The target is the bacterial cell division protein BolA.

Target sequence: MDAATVEALLQADLADCEFVVNGEGANYDITVVGDVFEGLRPVQRQQRVYAALSDTIASGDIHAVNIRTYTRAQWQQQSQG

Starting antibody Fv, numbered sequentially along each chain: VH: EVQLVESGGGLVQPGGSLRLSCAASEFTFSNYKMSWVRQAPGKGLEWVSVILTSGITYYADSVKGRFTISRDNSKNTLYLQMNSLRAEDTGVYYCARNKLFYLDYWGQGTLVTVSS VL: DIQMTQSPSSLSASVGDRVTITCQASQDKGLLVNWYQQKPGKAPKLLIFDVNNLRTGVPSRFSASGSGTDFTFTISSLQPEDIATYYCHQDSSKSSTFGQGTRLEIK

A model of the two together, with the target as the first chain:
């Protein structure tokens, strides 16, 4: 599995989000910024991102995923400091 | 300090080809998406293309099918292959380091002139 | 695609004046708008990113704000070295759009 394929799966399911995908093989660091996360609690945000990758996780093509999620407002605020 | 140095600009006839390079230093190149932005003489800035950290590429409609952005992370180099050049492609071509939503460092630019 | 409409296209002001430039996005997509300065013969330089974040080293007389489709850039007290063209900008993975630019001159 490569980072381009992982990002394509994310884009297909999370259309109005921006992504940073780093990694190779079965291990990835993923950052997702989008307003789909408004009103979601941390576990719900993780589950929403995992849903886009569920088949590849189930198949074992992806083993470890470190996921960071932000709304656009949260992203703006973390840039301030 | 982050440095971006473009090269490969020059005079070319319509229908010709040119390959631009951008040498990057003083940052971990593979961690950033990278963009090309151009500026025709006396005109504003026009985004041309981006390559993401994942390797996915996107292009402005005006260059799609004619230009190819690429990167070699082992050489810290960004490229723009420009084919089927037109007079309206004339301008200064900047490479820029792309954070998620903005361009924080820019090169000096390289001039491309497409003229008979 | 998102269009960024910047106004005015040019303006002339005196040293010490408050200068305001506006930028309107064609759609409300929660955009994080940025502002660049370009002096004649030079590459553009990022001043403000993600709506209102001043880049390290940029003088405090520069500021910006906005939300939805309406964004503003302000120089609180114009200085001679601020002669430049200013661009608003939005960026996404699939496309990037600049305003048409505002050419600022000193009277």
């Amino acid at each position: 599995m490569d980072a381009a394929t992982v990002e394509a799966l994310l884009q297909a399911d999370l259309a109005d989000c921006e992504f940073v995908v780093n990694g190779e093989g079965a291990n990835y660091d993923i950052t997702v910024v989008g307003d789909v996360f408004e009103g979601l609690r941390p576990v719900q945000r993780q589950q929403r991102v995992y849903a886009a990758l569920s088949d590849t996780i189930a198949s074992g093509d992806i083993h470890a995923v470190n996921i960071r999620t932000y709304t656009r407002a949260q992203w703006q605020q973390q840039s301030q400091g | 300090e982050v440095q971006l140095v473009e090269s490969g600009g020059g005079l070319v006839q319509p229908g010709g080809s040119l390959r631009l390079s951008c040498a990057a230093s003083e940052f971990t190149f593979s961690n950033y998406k990278m963009s090309w932005v151009r500026q025709a003489p006396g005109k504003g800035l026009e985004w041309v293309s981006v390559i993401l950290t994942s390797g996915i590429t996107y292009y402005a409609d005006s260059v799609k099918g004619r230009f190819t952005i690429s990167r070699d992370n082992s050489k810290n180099t960004l490229y723009l292959q420009m084919n089927s050049l037109r007079a309206e492609d004339t301008g200064v071509y900047y490479c820029a380091r792309n954070k998620l939503f903005y361009l924080d460092y820019w090169g000096q630019g390289t001039l491309v002139t497409v003229s008979s | 695609d998102i269009q960024m409409t910047q106004s005015p296209s040019s303006l002339s002001a005196s040293v010490g004046d408050r200068v305001t430039i506006t930028c309107q996005a064609s759609q409300d997509k929660g955009l994080l708008v940025n502002w660049y300065q370009q002096k004649p013969g030079k590459a553009p330089k990022l001043l403000i990113f993600d709506v209102n974040n001043l880049r390290t080293g940029v003088p405090s007389r520069f500021s910006a704000s906005g939300s939805g489709t309406d964004f503003t850039f302000t120089i609180s007290s114009l200085q001679p070295e601020d002669i430049a063209t200013y661009y608003c900008h939005q960026d996404s993975s699939k496309s990037s759009t600049f305003g048409q630019g505002t050419r600022l001159e000193i009277k």

Structures and outcomes alike are computed, so every change in binding described here is a prediction rather than a measurement.

## VH L100F with VL S93R

The first variant combines VH L100F and VL S93R and is, by the model, much less likely to bind than the starting design, which remains the current lead. VH Leu100 in CDR-H3 rests against the target's Glu18, Val33 and Trp75, while VL Ser93 in CDR-L3 hydrogen-bonds to Glu18. Both replacements add bulk around this glutamate and may crowd it, but the variant cannot be placed reliably and their effects cannot be separated.

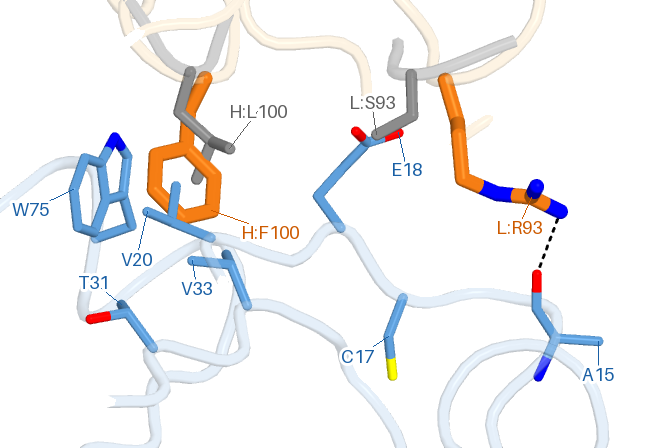
VH L100F and VL S93R near target Glu18, Val33 and Trp75, with old side chains in gray, new ones in orange and target residues in blue. Dashes in these pictures mark polar contacts in a single prediction; the discussion ignores those that don't recur across predictions.

## VL S92R with VL S93N

Together, VL S92R and S93N leave predicted binding essentially unchanged, and neither is kept. VL Ser92 only grazes the target's Glu18, whereas arginine forms salt bridges with both Asp16 and Glu18. VL Asn93 preserves the serine's hydrogen bonding. The gains may be offset because the new positive charge lies near target Arg72, which also loses its contact with VH Phe101.

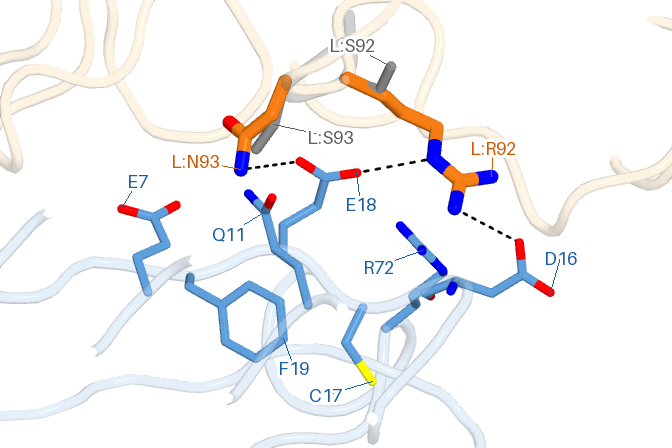
VL S92R and S93N near target Asp16, Glu18 and Arg72.

## VH S30H with VL L32V

By the model, a variant carrying VH S30H and VL L32V is far less likely to bind. VH Ser30 in CDR-H1 has only a glancing contact with target Asn22, and VL Leu32 in CDR-L1 lies against Gln76. Valine could fall short of that helix, or histidine could be awkward at the edge of the site; no dependable structure emerges to decide between them.

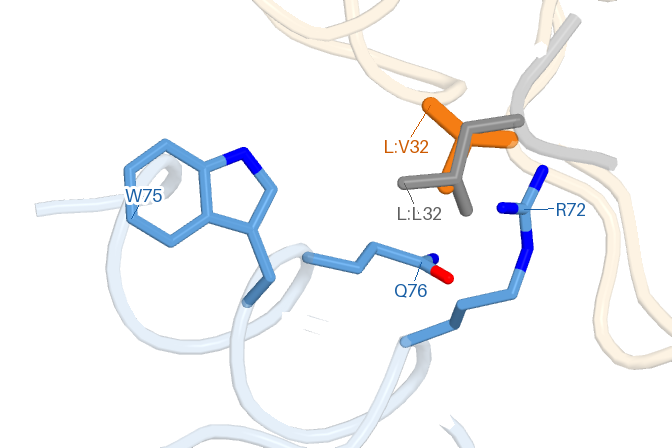
VL L32V beside target Arg72, Trp75 and Gln76.

## VH F101M

The single replacement VH F101M makes binding less likely, by the model. VH Phe101 in CDR-H3 meets the target's Glu18, Val33, Arg72 and Trp75, spanning strand and helix. Methionine is also hydrophobic, but it is flexible and has no flat face. Although the variant's placement is uncertain, the result suggests that this patch favors a rigid ring.

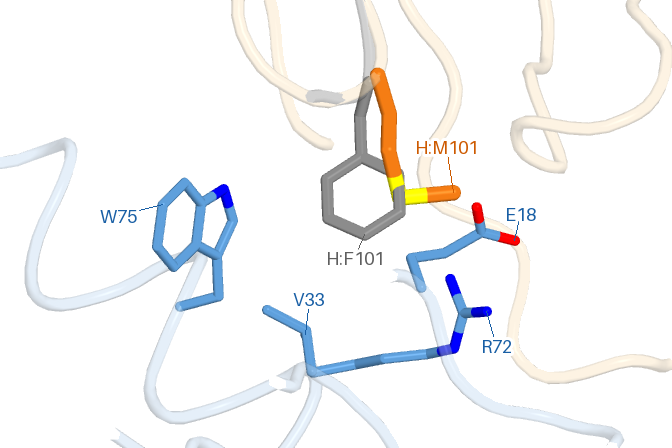
VH F101M laid onto the earlier design's pose, among target Glu18, Val33, Arg72 and Trp75.

## VL L32F

With VL L32F, the model finds binding much less likely. The leucine's contact with target Gln76 has no reliable counterpart in the variant, and a phenyl ring may be too large to sit against this helix. The smaller valine also fared poorly, though in a pair, so the position may need leucine's particular shape.

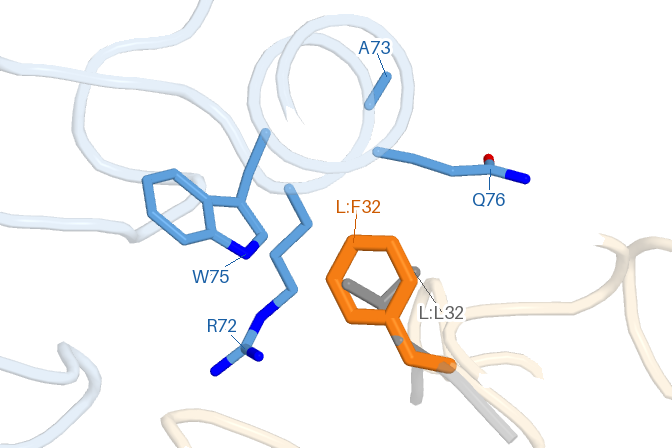
VL L32F beside target Arg72, Trp75 and Gln76.

## VL D50G

VL D50G also leaves the antibody far less likely to bind, by the model. VL Asp50 in CDR-L2 hydrogen-bonds to Ser79, near the end of the target chain. Glycine removes the accepting side chain and may loosen the CDR. Either could explain the result, as the model settles on no clear arrangement.

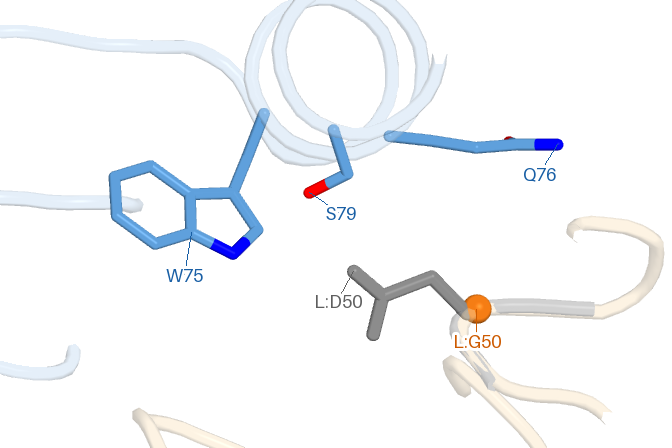
VL D50G laid onto the earlier design's pose, near target Trp75, Gln76 and Ser79.

## VL S93Y

The model rates the VL S93Y variant much less likely to bind. VL Ser93 engages target Glu18 through both backbone and side chain. Tyrosine retains a hydroxyl but holds it much farther out, on a bulky ring. Its contacts are unresolved, yet the tolerance of asparagine and the poor showing of the earlier pair containing VL S93R are consistent with a need for a compact polar residue.

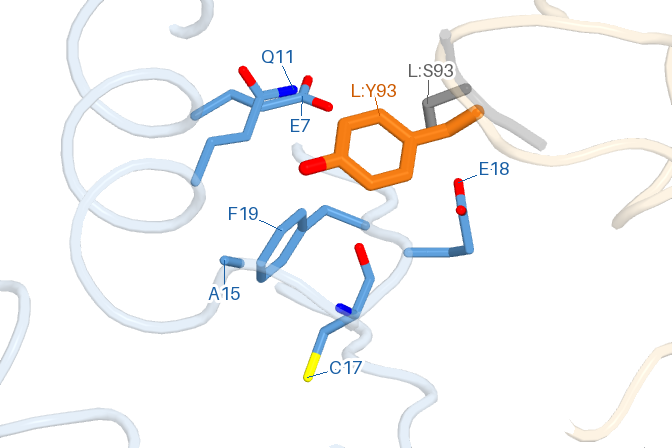
VL S93Y laid onto the earlier design's pose, near target Cys17, Glu18 and Phe19.

## VH S54I with VH L100R

Combining VH S54I with VH L100R gives a variant that is far less likely to bind, by the model. VH Ser54 in CDR-H2 touches the target's Ala3 and hydrogen-bonds to Glu7, a bond that isoleucine's side chain cannot make. Arginine at VH 100 might pair with Glu18, but it would also put a charge against hydrophobic Val33 and Trp75. Without a trustworthy structure, both remain possible causes.

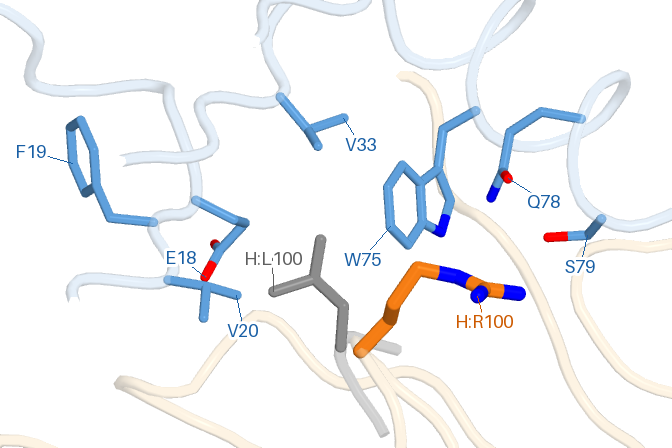
VH L100R laid onto the earlier design's pose, near target Glu18, Val33 and Trp75.

## VH L100Y

On its own, VH L100Y makes binding much less likely, by the model. No reliable contacts take the place of the leucine's packing with target Glu18, Val33 and Trp75. Phenylalanine, arginine and tyrosine have now each appeared here in a poorly rated variant. Only tyrosine is tested alone, but limited room would account for all of them.

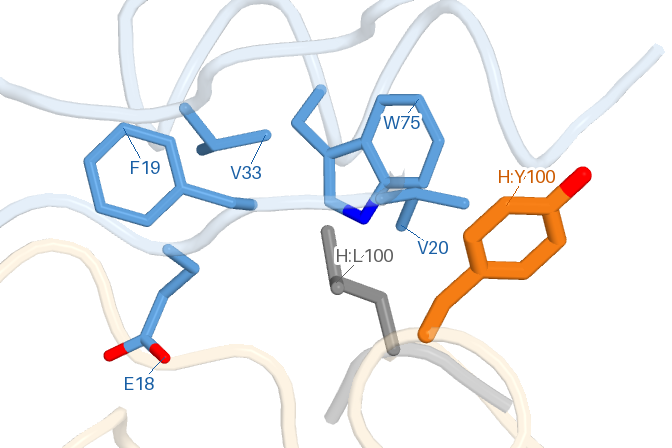
VH L100Y near target Glu18, Val20, Val33 and Trp75.

## VL G30N

The VL G30N variant is predicted to bind more tightly and becomes the current lead. VL Gly30 in CDR-L1 merely brushes the target's Arg72, whereas asparagine reaches Asp35 and hydrogen-bonds to it. A neutral amide can donate to this carboxylate without placing a positive charge near Arg72. The new bond appears to outweigh the loss of packing between VH Phe101 and that arginine.

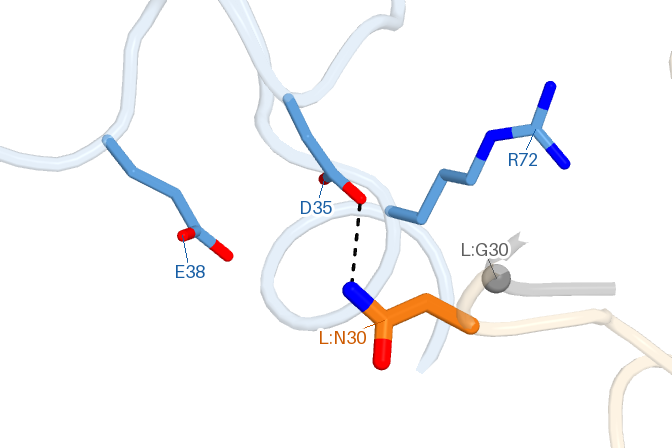
VL G30N near target Asp35, Glu38 and Arg72.

## VH L100P with VL N53T

Adding VH L100P and VL N53T to the current lead gives a variant predicted to bind more weakly, and it is set aside. Proline retains the contact with target Trp75 but loses the leucine's contacts with Glu18 and Val33. In CDR-L2, VL Thr53 lies against Gln80 just as the asparagine does. The thinner packing at VH 100 is the visible difference, although an effect of the threonine cannot be excluded.

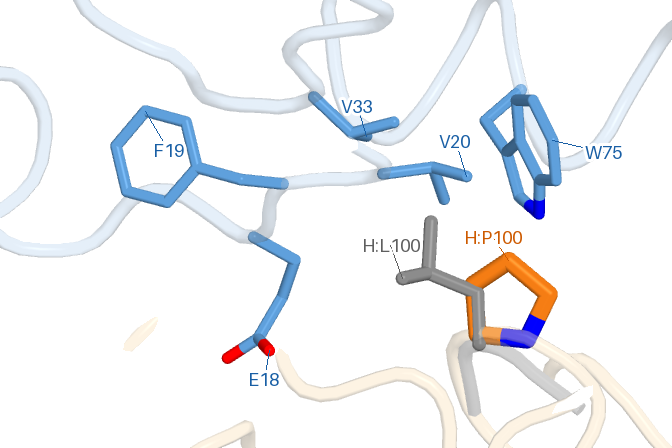
VH L100P near target Glu18, Val33 and Trp75.

## VH L100P with VH Y102K

Paired with VH Y102K, VH L100P yields a variant predicted to bind much more tightly. It becomes the current lead, carrying both replacements along with VL G30N. Proline now fits against the target's Glu18, Val20 and Trp75, and its small ring may also stiffen CDR-H3. VH Tyr102 makes no stable contact, whereas lysine reaches target Gly81.

CDR-H2 shifts as well. VH Thr53 and the backbone of VH Ser54 gain hydrogen bonds to target Glu7, while VH Tyr58 loses its bond to Gln11, Ile56 leaves Glu7 and Ser54 leaves Ala3. This suggests that the whole Fv is seated differently. Since proline gave the opposite result with another partner and lysine is never tested alone, the gain belongs to the pair.

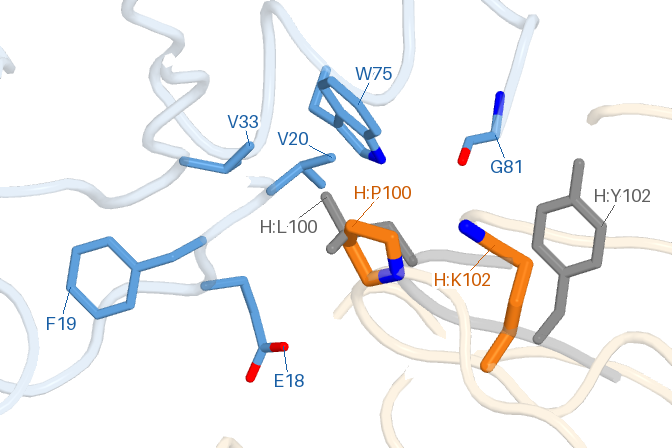
VH L100P and Y102K near target Glu18, Val20, Trp75 and Gly81.

## VL N52L

VL N52L is predicted to bind more weakly than the current lead. VL Asn52 hydrogen-bonds to target Gln76, which the similarly sized but nonpolar leucine hardly reaches. Neighboring interactions go too: VL Asp50 loses a hydrogen bond to Trp75, Asn53 loses one to the Gln76 backbone, and framework Phe49 leaves Ser79. The amide thus seems to help hold CDR-L2 against this helix.

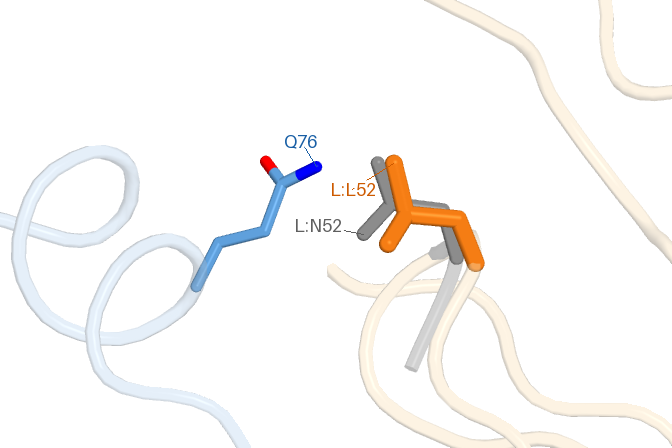
VL N52L beside target Gln76.

## VH K33R with VH S54G

The variant with VH K33R and VH S54G is predicted to bind far more weakly. Arginine in CDR-H1 maintains the lysine's salt bridge to target Glu18. Glycine makes backbone hydrogen bonds to Ala4 and Glu7 but gives up the serine's side-chain bond to Glu7 and its packing on Glu7 and Ala8. Other CDR-H2 residues gain contacts, while VH Pro100 leaves Glu18 and VL Asp50 loses its bond to Trp75. The missing hydroxyl is a plausible cause, though the larger arginine could also disturb the fit.

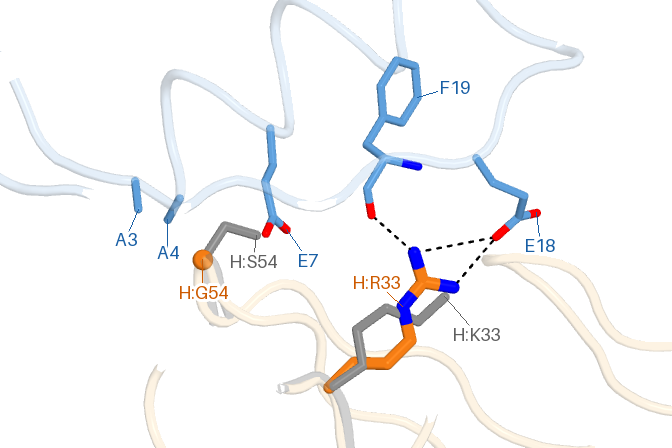
VH S54G and K33R near target Ala4, Glu7 and Glu18, with the old binder laid onto the new pose.

## VH F101Y with VL K29E

By the model, VH F101Y together with VL K29E makes binding much less likely. Tyrosine adds a hydroxyl where VH Phe101 packs among the target's Glu18, Val33, Arg72 and Trp75, and burying it may be costly. VL Lys29 only skims Arg72; glutamate might attract that residue, but acidic Asp35 is in the same region. The complex is too uncertain to assign the loss to either replacement.

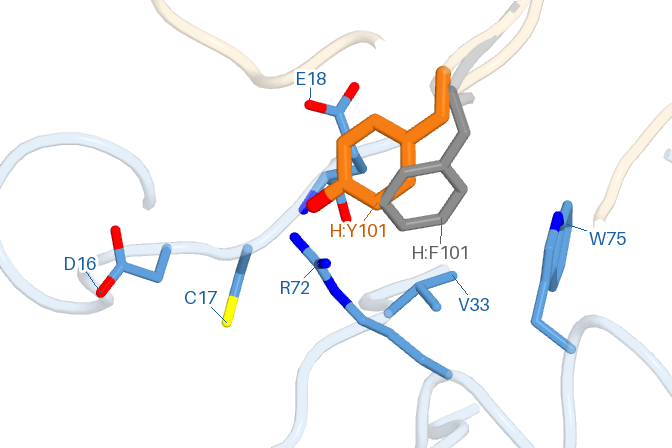
VH F101Y laid onto the earlier design's pose, among target Glu18, Val33, Arg72 and Trp75.

## VH S54F with VL F49Y

Weaker binding is predicted for VH S54F combined with VL F49Y. VH Phe54 spreads over the target's Ala3, Ala4, Glu7 and Val21 and keeps the backbone hydrogen bond to Glu7, but the side-chain bond is gone. VL Tyr49 hydrogen-bonds to the Gly81 backbone and, of the phenylalanine's packing on Ser79, Gln80 and Gly81, retains only Gln80. VL Asp50 also parts from Trp75, and VL Asn53 from Ser79. The added nonpolar contact evidently does not make up for these losses.

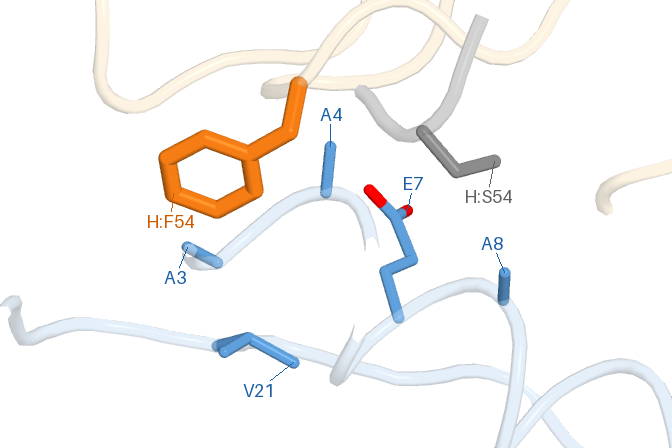
VH S54F near target Ala3, Ala4, Glu7 and Val21.

## VH S54Y with VL N52H

With VH S54Y and VL N52H, the antibody is predicted to bind much more weakly. VL His52 preserves the hydrogen bond to target Gln76 and adds packing there; nearby, VL Asp50 gains a bond to Ser79 as VL Asn53 loses contact with it. VH Tyr54 lies against Ala3, Ala4 and Val21 and bonds to the Val21 backbone, but abandons Glu7, to which VH Thr53 also loses its backbone bond. The weakened hold on Glu7 is the likelier explanation, though histidine may contribute.

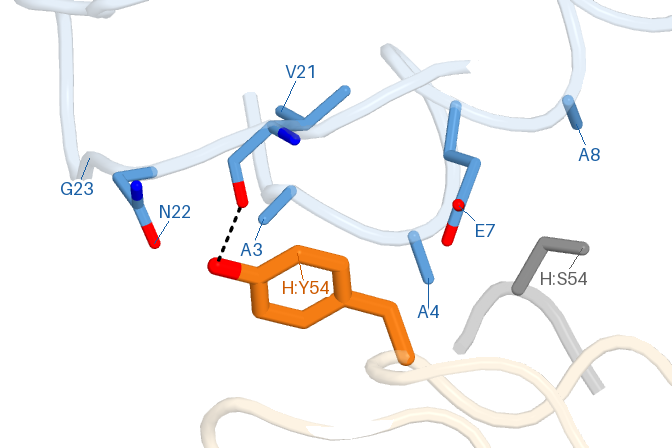
VH S54Y near target Ala3, Ala4, Glu7 and Val21.

## What the target asks of a binder

The best design overall carries VL G30N, VH L100P and VH Y102K. It is predicted to bind much more tightly than the starting Fv, with moderate confidence in the modelled interface.

Final sequence: VH: EVQLVESGGGLVQPGGSLRLSCAASEFTFSNYKMSWVRQAPGKGLEWVSVILTSGITYYADSVKGRFTISRDNSKNTLYLQMNSLRAEDTGVYYCARNKPFKLDYWGQGTLVTVSS VL: DIQMTQSPSSLSASVGDRVTITCQASQDKNLLVNWYQQKPGKAPKLLIFDVNNLRTGVPSRFSASGSGTDFTFTISSLQPEDIATYYCHQDSSKSSTFGQGTRLEIK

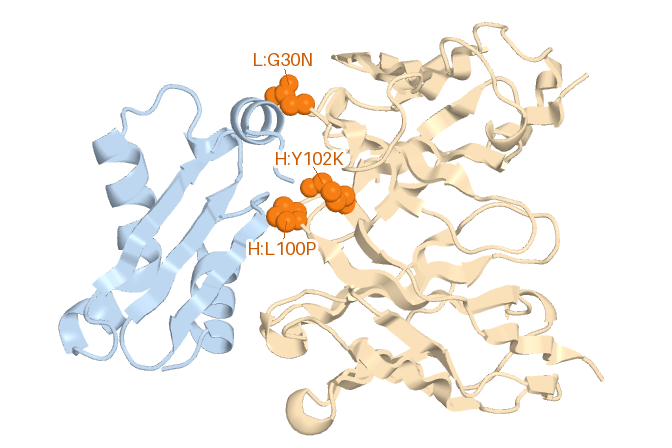
The whole final complex, with the target in pale blue, the binder in pale orange and side chains that differ from the start as orange spheres.

At the patch formed by the target's Glu18, Val20, Val33 and Trp75, the predictions favor a compact nonpolar residue at VH 100 beside phenylalanine at VH 101. Proline at VH 100 is favored only in combination with VH Lys102, which reaches Gly81.

Around this patch, the predictions favor well-placed polar partners. Target Glu18 takes a salt bridge from VH Lys33 and a backbone hydrogen bond from VL Ser93, and Asp35 takes an amide from VL Asn30. Glu7 is held by the small hydroxyl-bearing VH Thr53 and Ser54; every variant replacing that serine fares worse, although each also carries another replacement. Along the target's Arg72 to Gly81, the preferred arrangement is leucine at VL 32, phenylalanine at VL 49 and hydrogen-bonding side chains at VL 50, 52 and 53.

The predictions argue against large rings at VH 100, VL 32 and VL 93, against giving up the ring of VH Phe101, and against removing the polar groups of VL Asp50 or Asn52. Extra salt bridges near target Arg72 bring no predicted gain, and broader packing appears a poor exchange for the hydrogen bonds to Glu7.